Designing a nanobody against a Flavobacteriales HPt domain

The target was an HPt (histidine phosphotransfer) domain-containing protein from Flavobacteriales, and the sequence used may represent just one of its domains.

Target sequence: MDKHYDLTYLHQVFHGQEAKVRRIVALFVARAEVLDRQMMSCIRQSRLFDLHPVATTLSAGVRMLGLTSLESLVQDIERCSKERVDMHRLPALVSQLHGSLNAVCQSMSQDLARS

Starting nanobody: QVQLVESGGGPVEAGGSLRLSCAASGRTSNIKFMAWFRQAPGKEREFLSVLRWKDGSTSIADSVKGRFTMSRDPAKITVYLQMNGLKPEDTAVYYCAAIYVELFPDLTRPDDYDDWGQGTQVTVSS

The site was mostly helical. It combined nonpolar target residues, including L10, V13, F14, I24, L27, F28 and M64, with the basic K20, R23 and R31, and with H15 and Q17 in a loop.

All structures and effects described here are a structural model's predictions, plausible but untested by experiment. Residues are numbered sequentially along each chain, without an antibody numbering scheme. Mutations always belong to the nanobody, and each step was compared with the working design, the best so far. At first this was the starting nanobody, which the model could not place reliably on the target.

Step 1. N30->G + R109->L + D112->A + D114->N was predicted to weaken binding. The set removed an amide side chain from CDR1 and three charges from CDR3. Neither version had a dependable pose, so no contacts explained the decline, and the starting sequence stayed.

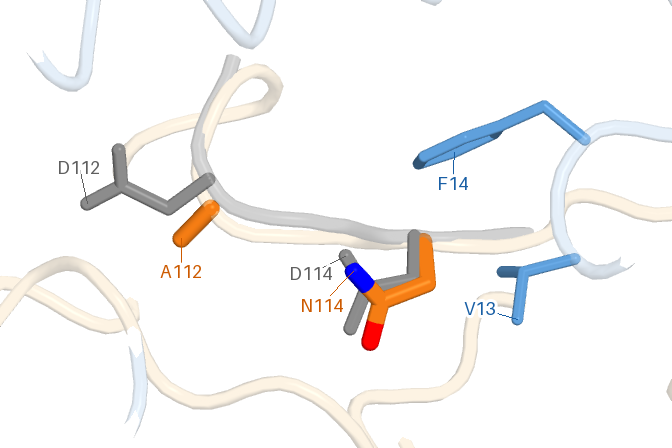
D114->N and D112->A near target V13 and F14, with the old binder laid onto the new pose, old side chains in gray, new ones in orange and target residues in blue. Dashes in these pictures mark polar contacts in a single prediction; the text follows the consensus of the predictions, so the two can differ.

Step 2. W53->L + Y100->L made the nanobody more likely to bind, by the model. With leucine replacing these aromatics, a defined pose emerged. L100 in CDR3 lay against target V13 and F14, suitable partners for an aliphatic side chain, while L53 in CDR2 made no lasting contact. The mutations were not tested separately, so either could have mattered. Both entered the working design.

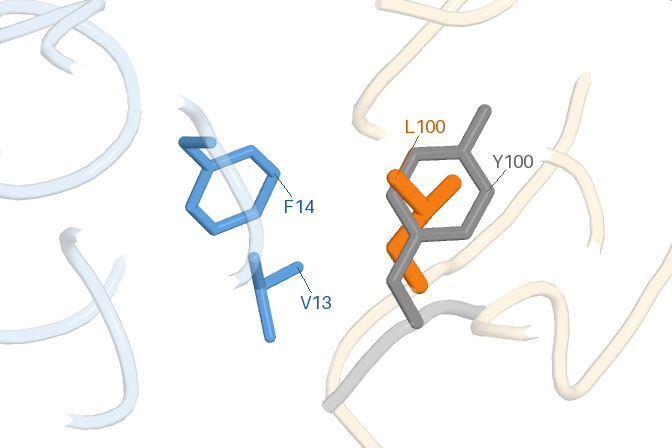
Y100->L beside target V13 and F14.

Step 3. V101->F was predicted to weaken binding greatly. This CDR3 valine had nestled among target L10, V13, F14, I24 and M64, and with phenylalanine the pose became unreliable. The ring was probably too large for that hollow. Valine stayed.

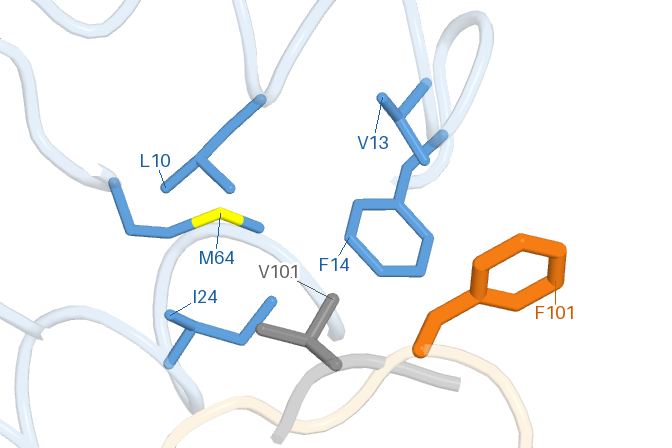
V101->F among target L10, V13, F14, I24 and M64.

Step 4. V101->T left the design far less likely to bind, by the model, again without a settled pose. Threonine has nearly the shape of valine but trades a methyl for a hydroxyl, which is costly to bury among nonpolar groups. Together, the two substitutions suggested that this hollow selected for both size and hydrophobicity. Valine was retained.

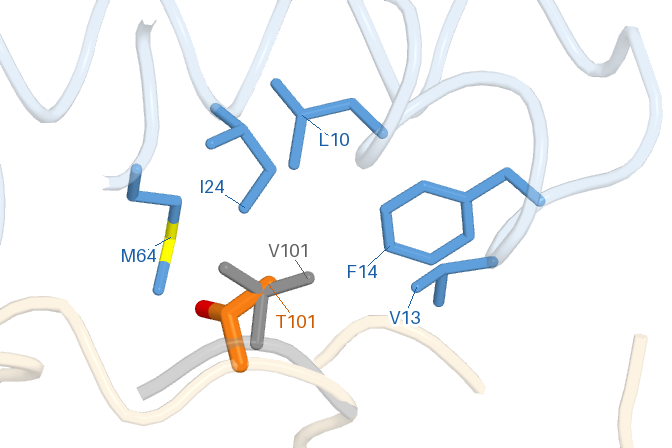
V101->T with target L10, V13, F14, I24 and M64, the variant laid onto the earlier design's pose.

Step 5. N30->S left predicted binding about the same. The CDR1 asparagine had rested on target V13, which the shorter serine only grazed. In CDR3, L103 gained packing on target L27 but lost it on G61, and P105 reached target T57. These shifts may have balanced out, and the mutation was not kept.

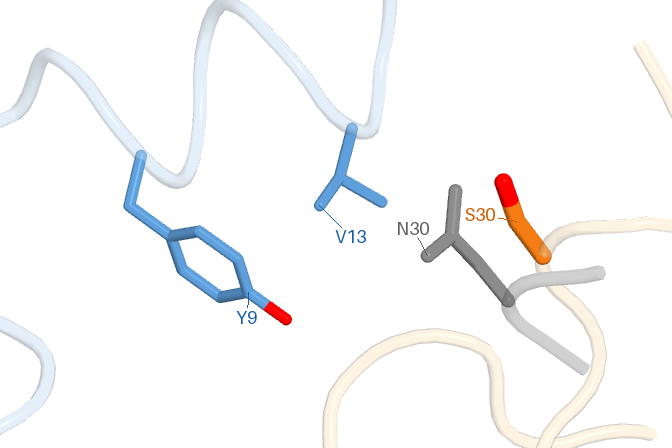
N30->S near target Y9 and V13.

Step 6. P105->L + R109->L + Y113->N + D114->V, all in CDR3, sharply weakened predicted binding, and no reliable pose remained. D114 had packed against target F14 and formed a salt bridge with R23, which valine cannot make. Y113 had brushed R23, R109 had sat near the similarly charged target R31, and P105 had lacked a stable partner. Losing the salt bridge or the proline's rigidity could have contributed. The set was discarded.

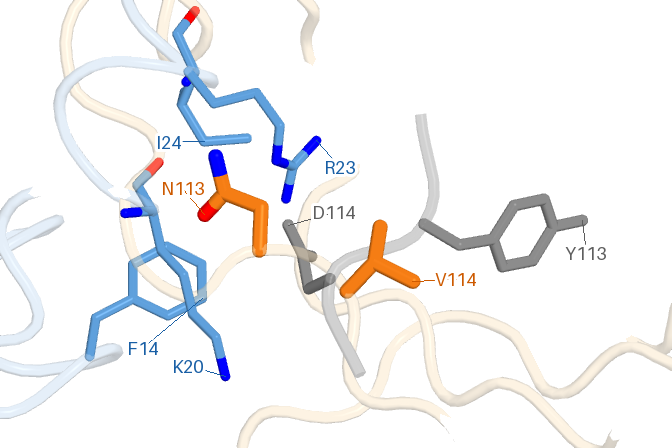
D114->V and Y113->N with target F14, K20, R23 and I24, the variant laid onto the earlier design's pose.

Step 7. With R27->S + L100->F + F104->A + Y113->D, the design was much less likely to bind, by the model, and could no longer be placed with confidence. F104 in CDR3 had spread across target F28, R31, L35, T57 and G61, a surface too broad for alanine to cover. Phenylalanine also added bulk where L100 had met target V13 and F14. R27 in CDR1 and Y113 had only skimmed target H15 and R23, respectively. Losing F104 was a plausible but unisolated cause, and nothing was kept.

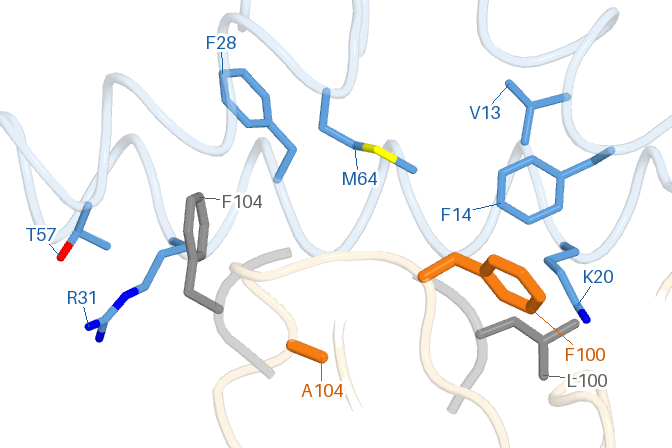
F104->A and L100->F with target V13, F14, K20, F28, R31, T57 and M64.

Step 8. L107->V was predicted to strengthen binding. Neither side chain at this CDR3 position touched the target consistently, but nearby P105 gained packing on target T57, and R109 on target R31. The smaller, branched valine may have acted indirectly by adjusting the loop's shape. It joined the working design.

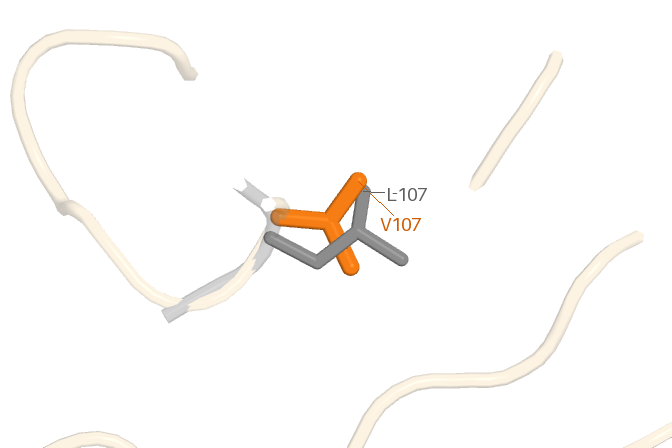
L107->V, with the old binder laid onto the new pose and no target residue close enough to draw.

Step 9. A large drop in predicted binding followed D111->N + D115->L, and the pose became uncertain. In CDR3, D111 had shared a backbone hydrogen bond with target R23, and D115 a salt bridge with target K20. Leucine could not preserve that bridge, and the pair removed negative charge facing a basic surface, which probably explained the loss. Both aspartates stayed.

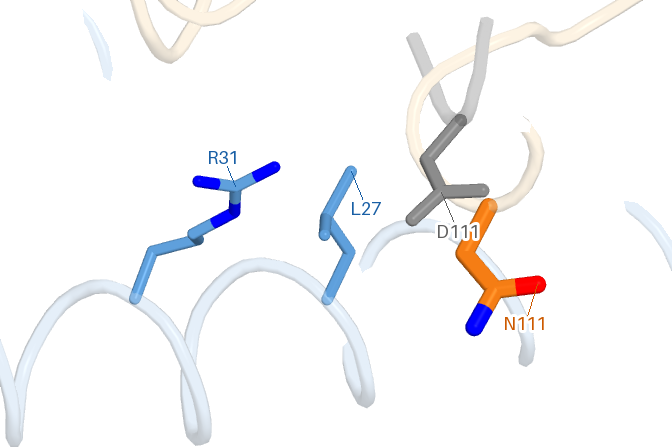
D111->N near target L27 and R31.

Step 10. K32->I made the design about as likely to bind as before, by the model. The CDR1 lysine had lightly touched target Y9, and isoleucine had no regular partner, so little seemed to depend on this contact. The working design was unchanged.

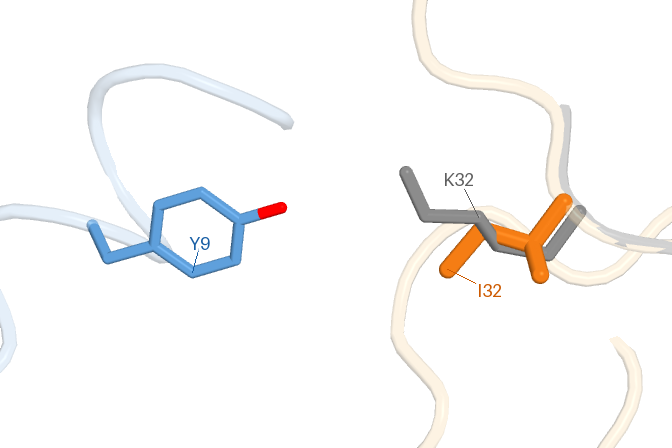
K32->I near target Y9.

Step 11. R109->E was predicted to weaken binding. The arginine had packed against target R31 despite their shared charge. Glutamate might have been expected to form a salt bridge there, but it made no persistent contact. V101 gained packing on target I24 and D114 a backbone hydrogen bond to K20, while L103 lost its packing on I24 and F28, and P105 on T57. The lost packing apparently mattered more than the relieved repulsion, and arginine stayed.

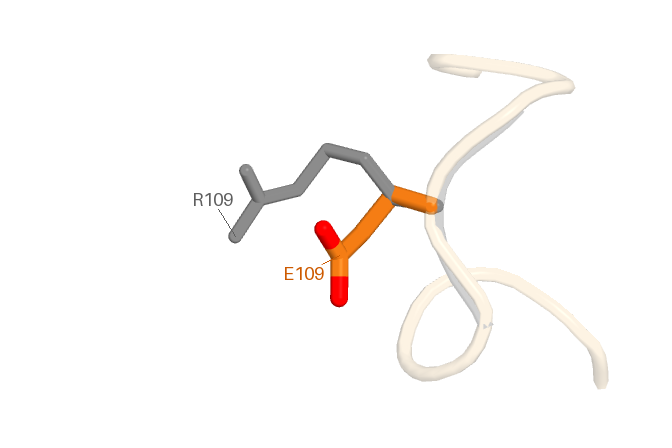
R109->E, with the old binder laid onto the new pose and no target residue near enough to show.

Step 12. R109->K also made binding less likely, by the model. Lysine kept the charge but lost contact with target R31. V101 gained target I24 but lost V13, and F104 added packing on L35 and a backbone hydrogen bond to R31. As with glutamate, L103 came away from target I24 and P105 from T57, suggesting that position 109 influenced how the loop sat. Lysine was rejected.

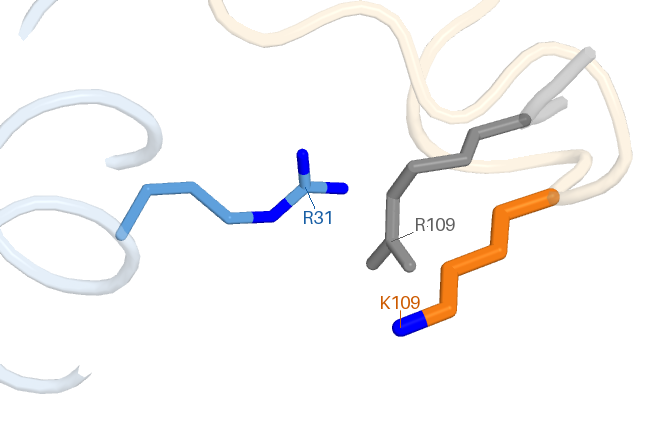
R109->K near target R31.

Step 13. R109->Y strengthened predicted binding. Tyrosine touched target R31 only lightly, but removed the clash of like charges. Arginine and tyrosine both end in a flat group, unlike lysine, and are larger than glutamate, so a large, flat, neutral side chain may have suited this spot best. Y109 was carried forward.

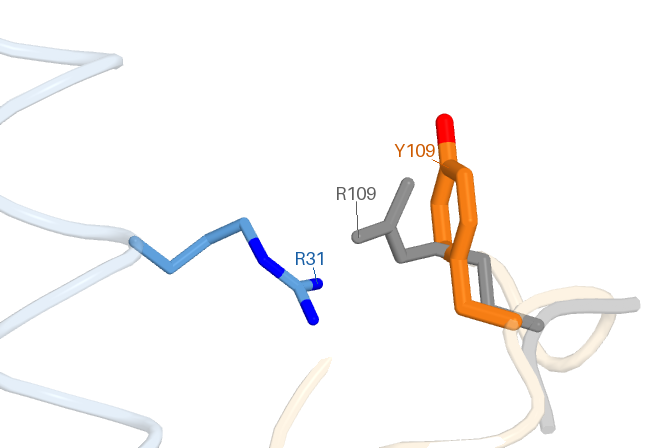
R109->Y beside target R31.

Step 14. R27->T + K32->I + I99->A + L100->Q made the design more likely to bind, by the model. Q100 kept the packing on target F14, and its amide formed a hydrogen bond to the backbone of V13, which leucine's side chain could not do. T27 gave up arginine's hydrogen bond and close packing with target H15, while N30 exchanged packing on V13 for hydrogen bonds to H15 and the V13 backbone. P105 gained target A60, and L103 lost L65. Neither I32 nor position 99, before or after, held a steady contact. The new hydrogen bonds may have helped, but only K32->I had been tried alone, with little effect. All four mutations were kept.

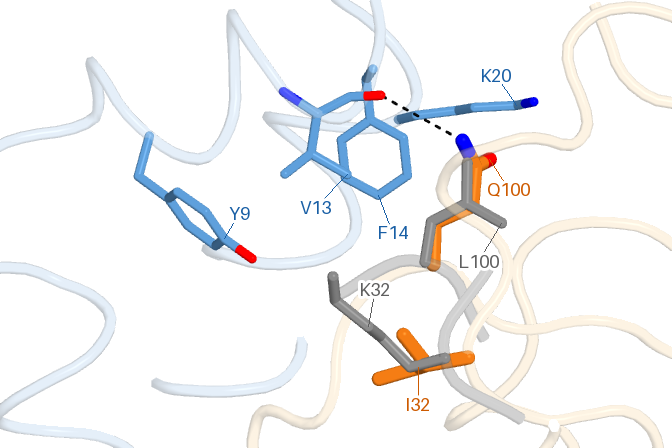
L100->Q and K32->I with target Y9, V13, F14 and K20.

Step 15. T27->I + F104->M + D112->E + D115->N was predicted to weaken binding severely. Methionine retained target R31 but lost the ring's contacts with F28, L35 and T57. N115 could not keep the salt bridge to target K20, although E112 preserved the one to R31. Q100 lost its hydrogen bond to target V13, L103 its backbone bond to G61, and V101 its packing on L10. New packing of I27 on target H15, N30 on V13 and V101 on I24 apparently did not compensate. No single mutation could be blamed, and the set was dropped.

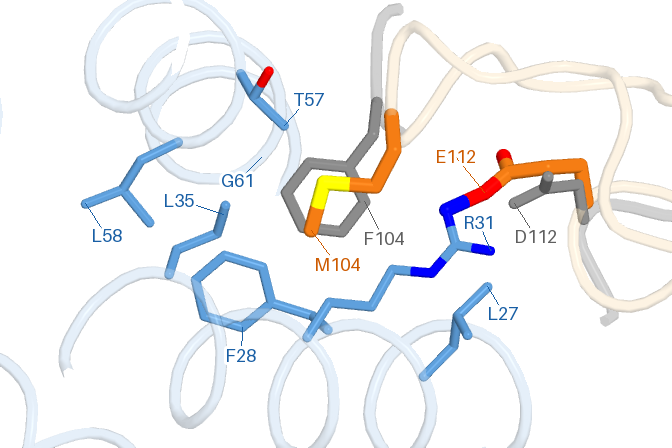
F104->M and D112->E with target L27, F28, R31, L35, T57, L58 and G61.

The best design came from step 14 and carried R27->T + K32->I + W53->L + I99->A + L100->Q + L107->V + R109->Y. It had a confidently modelled interface and was far more likely to bind than the starting nanobody, by the model.

Final nanobody: QVQLVESGGGPVEAGGSLRLSCAASGTTSNIIFMAWFRQAPGKEREFLSVLRLKDGSTSIADSVKGRFTMSRDPAKITVYLQMNGLKPEDTAVYYCAAAQVELFPDVTYPDDYDDWGQGTQVTVSS

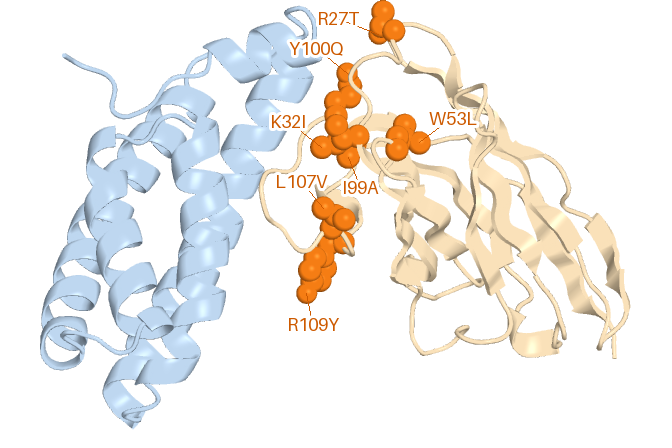
The final complex, with the target pale blue, the binder pale orange and side chains that differ from the start as orange spheres.

Against this target, the predictions favored an interface carried by CDR3. Its nonpolar core was a small V101 against target L10, V13, F14 and M64, an aliphatic L103 against I24, L27, F28 and M64, an aromatic F104 across F28, R31, L35 and T57, and P105 on T57 and A60. Acidic D112, D114 and D115 paired with target R31, R23 and K20, respectively, while D111 and Y113 made backbone hydrogen bonds with R23. The amides of Q100 and CDR1's N30 bonded to the target V13 backbone. Valine was preferred at 107, and tyrosine at 109 beside target R31.

The predictions argued most clearly against bulk or polarity at 101, and against lysine or glutamate at 109. They also discouraged replacing F104 or neutralizing the CDR3 aspartates, though that evidence came only from combined mutations.